# Single changes to a minibinder against EIIBCA-Man

The target was EIIBCA-Man from Bacillota.

Target sequence: MFEKNLILFLDKEYKDKKELLTDLSKAVDSKVTSSEDYEKAVKERENTISTFIGYETAIPHAKTDAVKNPFVAYAKLSHAIDWDGNGEMVKHIFMIGVPKESGSNLHMRIISELSKNIMRNAWRESFMNAASADEALAILKLIEKEVM

Starting minibinder: MKDKIERLKKKFSKMLDAVVELSENIKKPSEIMKKVLDIFGDVKPELEESRDNPKEYKQYKALFNFILSETKEQIKEIEEKQ

Computed backbone of the complex, before any changes:
């Protein structure tokens, strides 16, 4: 589920979440049949109801035929984004893609396990202070079985 | 105060479990829907009591609203298949 090449430490200063989602959709090109179609789907879902969950974290996601294999991409931003224009800043993004035929429960299992661990102070502080993709991957691997 | 937040976290964990169960059992939604609504009704008052800690209130209010939004989408999908 978690892969090192989908763990991104991003230094770019993004204007808004839409610019970020464009870049993240390109970064997952190997997981989708069309980065443009996935980008459209994830932005459409985000526009319906914001995926901000607190703790400077958002979980943009899409269930779409554009996804070949289920994926979770993590991005840590050097420059937090005002995710919804209301002063709530986001530095941590878990972008999820699932195939349309995977059933509606796969992305919910991923969201649930991420949310549960983010609520744990020790896990959250350890993960969100990770300084490299290798460090972040090691921590995510500890909870990967709970997702599966 | 610490015990209060830890109880709230446990209730959110139960709420997330119920929503996952709903997503997995679209053929028998009525009993699971009642369970989900009961848990939302249990969590909401305790969340509102956390207002005297504004940072924690804002955090868990956002999570509550997100989980509620995902639940509404699942309900909508269930109703469309009926």

All structures and binding effects described here were computed with a structure prediction model, not measured at the bench.

## Q74E

Changing Q74 to glutamate, on the binder's third helix, left predicted binding unchanged. The glutamine had only grazed target M108, whereas the glutamate rested against it and hydrogen-bonded to target N105. The closer contact brought no evident gain, and the starting design remained the running best.

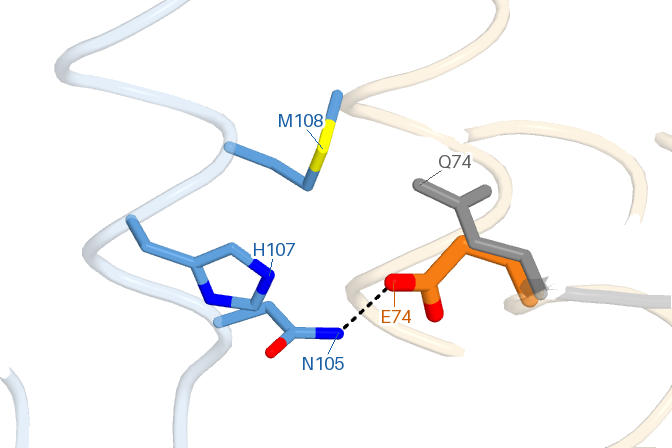
Close-up of Q74E with target N105, H107 and M108, showing the old side chain in gray, the new one in orange and target residues in blue. Throughout, dashed lines are the polar contacts of just the one model drawn; the text counts only contacts that most of the models share.

## L16M

Predicted binding was reduced by L16M, in the first helix. The leucine lay against target S112 and K116, and the longer methionine also reached S115 and M119. Elsewhere, however, binder E24 lost contact with target N105, and binder Y60 stopped leaning on target Y55. The flexible methionine may have seated the helix less well than the compact leucine, which was retained.

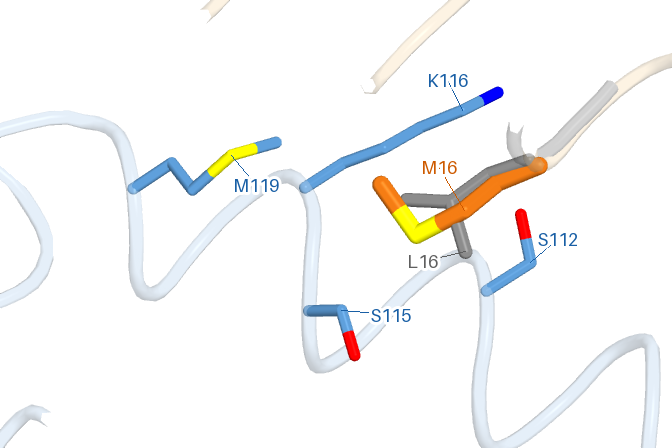
Close-up of L16M with target S112, S115, K116 and M119.

## K9F

The K9F mutant, also in the first helix, showed no real shift in predicted binding. The lysine had touched target M119 and hydrogen-bonded to its backbone and to target N121. Phenylalanine cannot make those bonds, and instead lay against target K116, M119 and R120. Binder Y60 lost its contacts with target Y55 and M119, while binder Q59 gained a hydrogen bond to the target's I53 backbone. Gains and losses apparently cancelled, and K9 stayed.

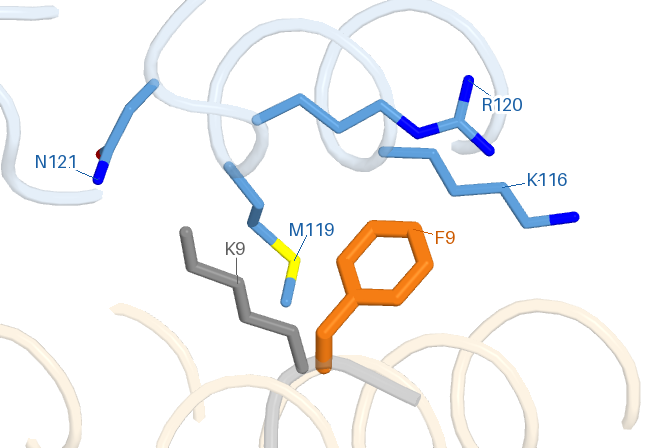
Close-up of K9F with target K116, M119, R120 and N121.

## S30D

With S30D, in the second helix, predicted binding improved. Neither serine nor aspartate touched the target consistently, and the only difference at the interface was that binder Y60 no longer rested on target Y55, so the contacts did not explain the gain. Aspartate near the start of a helix can stabilize it, but that is only a guess here. This mutant became the running best.

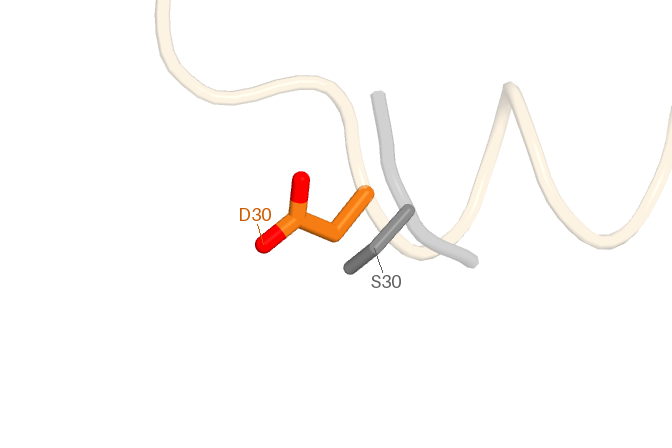
Close-up of S30D, with no target residue near enough to be drawn.

## Q59N

Shortening Q59 to asparagine, in the third helix, improved predicted binding. In the running best, the glutamine hydrogen-bonded to the backbone of target I53 and Y55 and lay against G54 and Y55. Asparagine kept only the bond and contact with Y55. Binder L63 gained contact with target S115, while binder K9 lost both hydrogen bonds and binder V19 left target M108.

The shorter amide may have let the helix settle more comfortably against this target loop, even with fewer contacts. Q59N was carried forward alongside S30D.

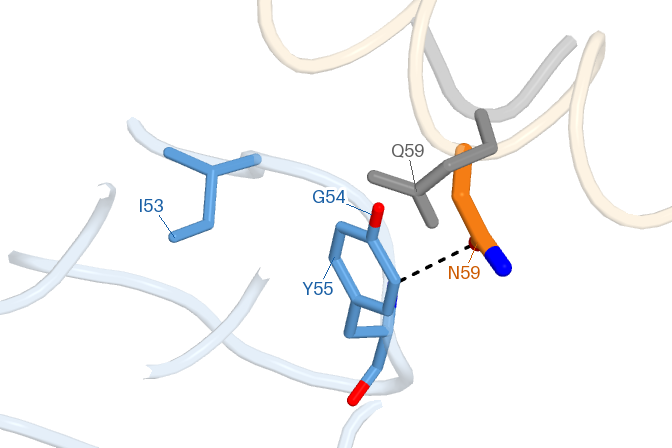
Close-up of Q59N with target I53, G54 and Y55.

## S13D

Aspartate in place of S13, in the first helix, reduced predicted binding. The serine had brushed target K116 and M119. The aspartate pressed against K116 but formed no salt bridge, despite their opposite charges. Binder K9 regained its bond to the target's M119 backbone, and binder E24 drew closer to target R109. These contacts offered no clear reason for the loss, and the change was dropped.

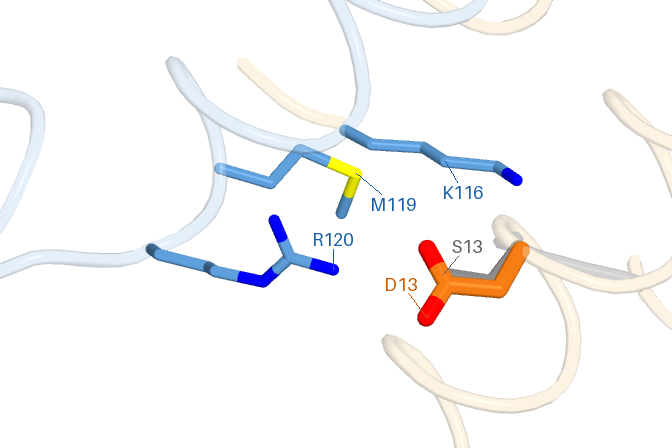
Close-up of S13D with target K116, M119 and R120.

## L63R

L63R, in the third helix, reduced predicted binding sharply. The leucine sat among target I53, S115 and M119, a largely nonpolar patch. Arginine still touched I53 and M119, and hydrogen-bonded to the backbone of I53 and S115, but had no acidic partner. Binder L16 lost contact with target S115, and binder K9 regained its hydrogen bonds while approaching the like-charged target R124. Most likely, the new bonds could not repay the cost of burying a charge. Leucine was kept.

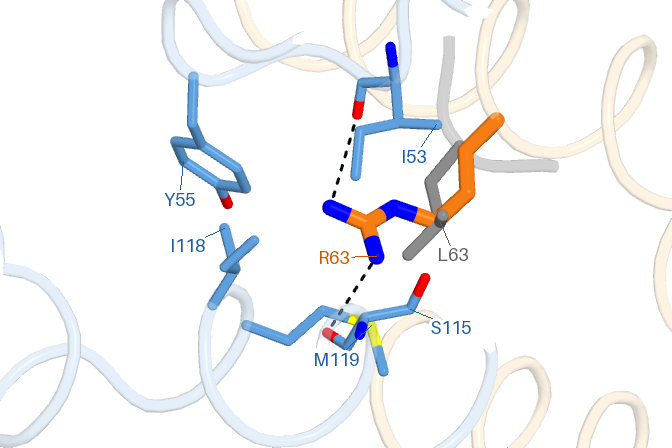
Close-up of L63R with target I53, Y55, S115, I118 and M119.

## A62K

Predicted binding held steady when the neighboring A62 became lysine. The alanine touched target F52 and I53. Lysine preserved both contacts, added G54 and formed a salt bridge with target E88. This position evidently had room for a long, charged side chain, but the bridge, perhaps weakened by exposure to water, gave no advantage. The running best kept alanine.

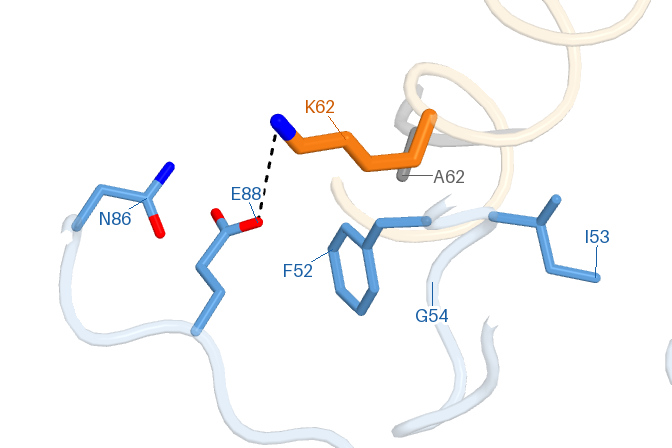
Close-up of A62K with target F52, I53, G54, N86 and E88.

## E24K

The charge reversal E24K, in the first helix, reduced predicted binding. The glutamate had formed a salt bridge with target R109. Lysine lay against the same arginine, bringing two positive charges together, and binder S23 lost contact with target M108. Trading attraction for repulsion was the probable cause, and the mutant was set aside.

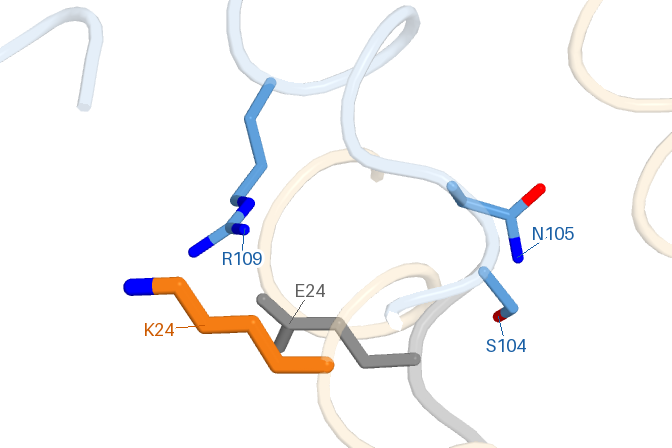
Close-up of E24K with target S104, N105 and R109.

## P45E

Replacing P45 with glutamate, in the second helix, made no appreciable difference to predicted binding. Removing a proline can relax a helix, but neither residue engaged the target and the interface contacts were undisturbed. The change was not adopted.

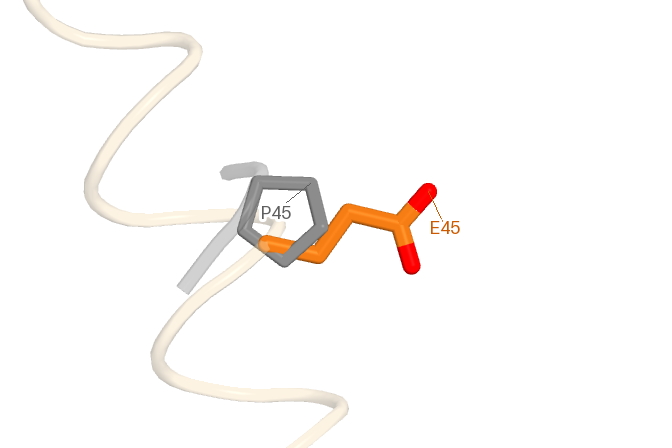
Close-up of P45E, with no target residue near enough to be drawn.

## F66S

Predicted binding was reduced in the F66S mutant. From the third helix, the phenylalanine ring nestled among target T51, I53, H61 and I111. Serine could only skim T51, F52, I53 and I59, probably leaving this largely hydrophobic pocket unfilled. Binder D17 also came near target E113, another negative charge. F66 stayed in the running best.

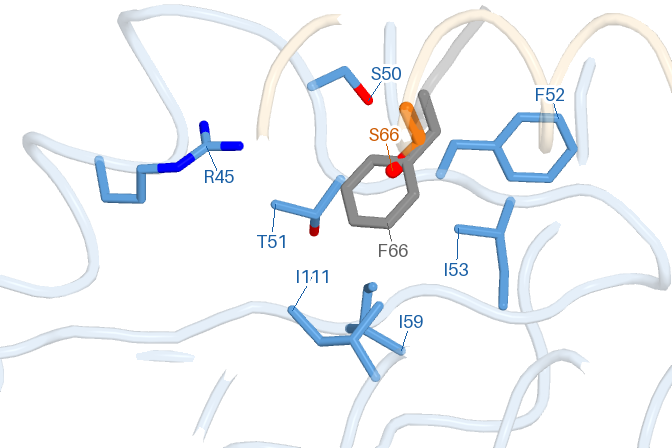
Close-up of F66S with target R45, S50, T51, F52, I53, I59 and I111.

## Y60L

Y60L, in the third helix, improved predicted binding. The tyrosine had originally hydrogen-bonded to target Y55, but in the running best it touched only target M119, and leucine did the same. Binder K9 recovered its hydrogen bonds to the target's M119 backbone and N121, although it also neared target R124, and binder L63 lost contact with target S115.

A smaller aliphatic side chain may have suited the methionine better. K9's bonds were a less convincing explanation, since they had also returned in L63R. Y60L joined S30D and Q59N in the running best.

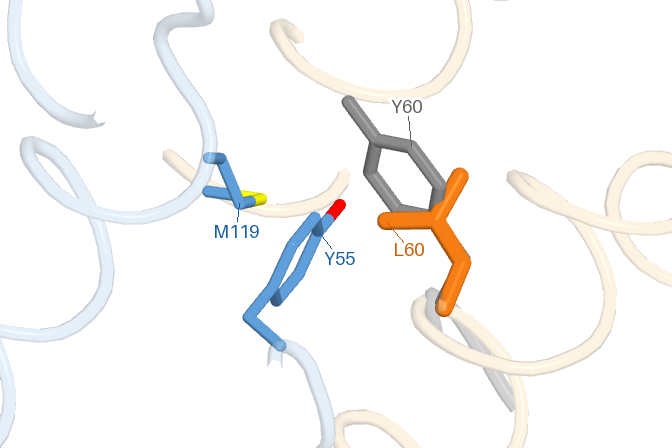
Close-up of Y60L with target Y55 and M119.

## S13D with L60 in place

Made again on the new running best, S13D left predicted binding unchanged. Serine and aspartate both rested against target K116, again without a salt bridge. Binder K9 moved away from target R124 and binder V20 lost contact with target M108, possibly offsetting each other. The earlier penalty may have depended on the background, but aspartate helped in neither setting, and serine remained.

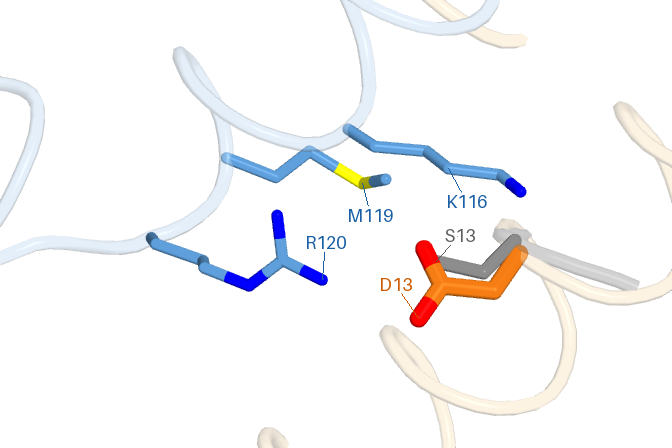
Close-up of S13D on the L60 background, with target K116, M119 and R120.

## K44A

Trimming K44 to alanine, in the second helix, had no notable effect on predicted binding. Neither side chain made lasting contact with the target, so the lysine's charge seemed to matter little. The running best stood.

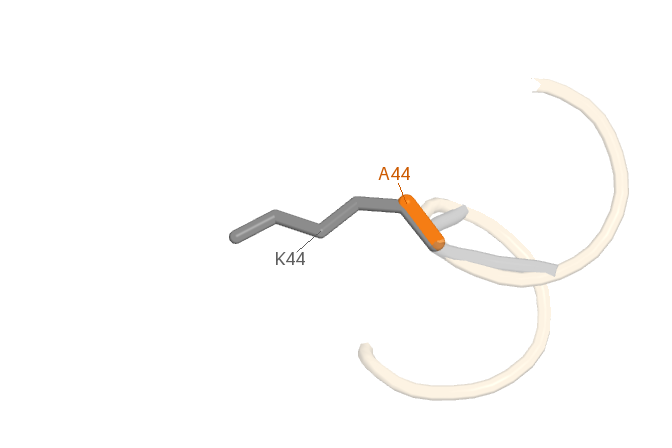
Close-up of K44A, with no target residue near enough to be drawn.

## K10R

For K10R, in the first helix, predicted binding was unchanged. The change preserved the positive charge, and neither residue held on to the target. Binder V20 lost contact with target M108 at no apparent cost. K10 was retained.

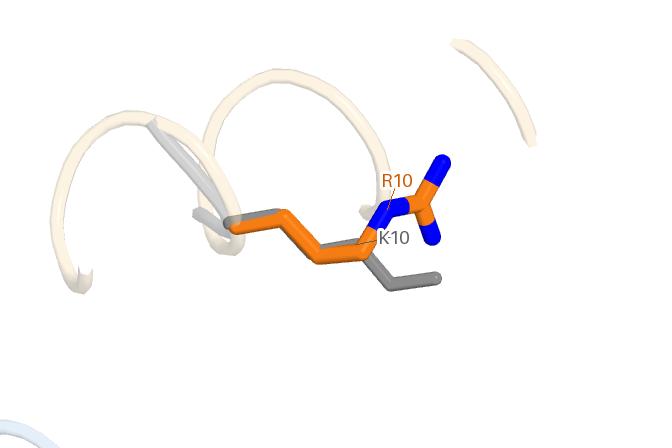
Close-up of K10R, with no target residue near enough to be drawn.

## F66Y

Adding a hydroxyl with F66Y left predicted binding where it was. Both rings lay among target T51, I53, I59, H61 and I111, and the hydroxyl made no hydrogen bond to the target. Taken with F66S, this suggested that the ring's bulk was what mattered. Phenylalanine stayed.

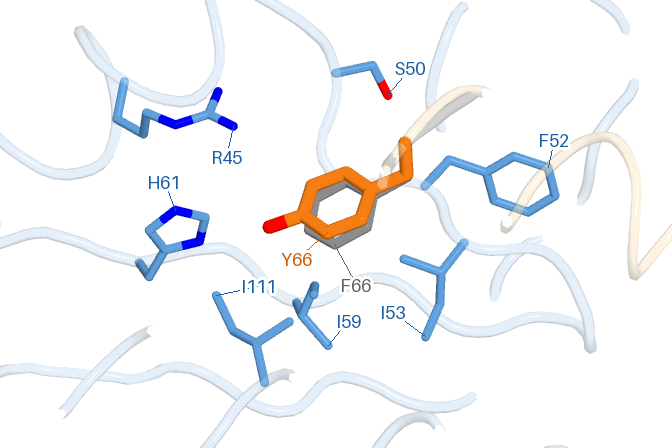
Close-up of F66Y with target R45, S50, F52, I53, I59, H61 and I111.

## The final design

The best design overall combined S30D, Q59N and Y60L. Its predicted binding was greatly improved over the start, and its interface was modelled with confidence.

Final sequence: MKDKIERLKKKFSKMLDAVVELSENIKKPDEIMKKVLDIFGDVKPELEESRDNPKEYKNLKALFNFILSETKEQIKEIEEKQ

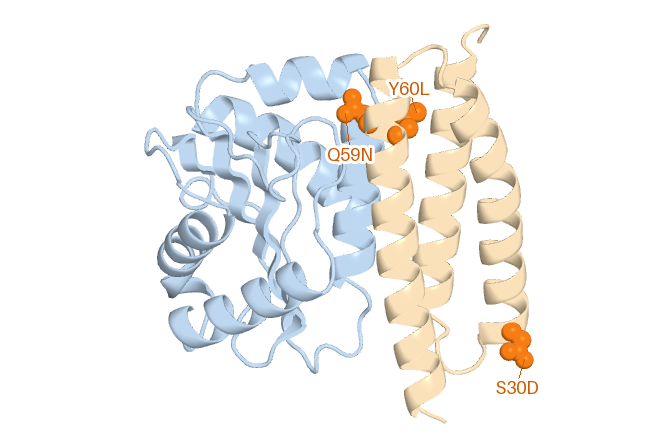
The final complex, with the target in pale blue, the binder in pale orange and side chains that differ from the start as orange spheres.

## What this target wants from a binder

The predictions favored a hydrophobic center carried by the binder's first and third helices. That meant an aromatic ring at 66 for the pocket around target I53, I59 and I111, leucine at 63 between target I53 and M119, leucine rather than tyrosine at 60 beside target M119, and leucine rather than methionine at 16 against target S112 and K116.

Around that center, they favored asparagine over glutamine at 59, bonded to the target's Y55 backbone, and glutamate at 24, facing target R109. Further salt bridges joined binder D17, K58 and E70 to target K116, E88 and R45, respectively, though none was tested by a change. Away from the interface, aspartate was preferred at binder position 30 for reasons that remained unclear.

The predictions argued most strongly against arginine at binder position 63, and also against a small polar residue at 66 or a positive charge at 24. Aspartate at 13 was neutral at best. Extra polar contacts from 62 and 74 earned nothing, so the fit of a side chain appeared to matter more than how many target residues it reached.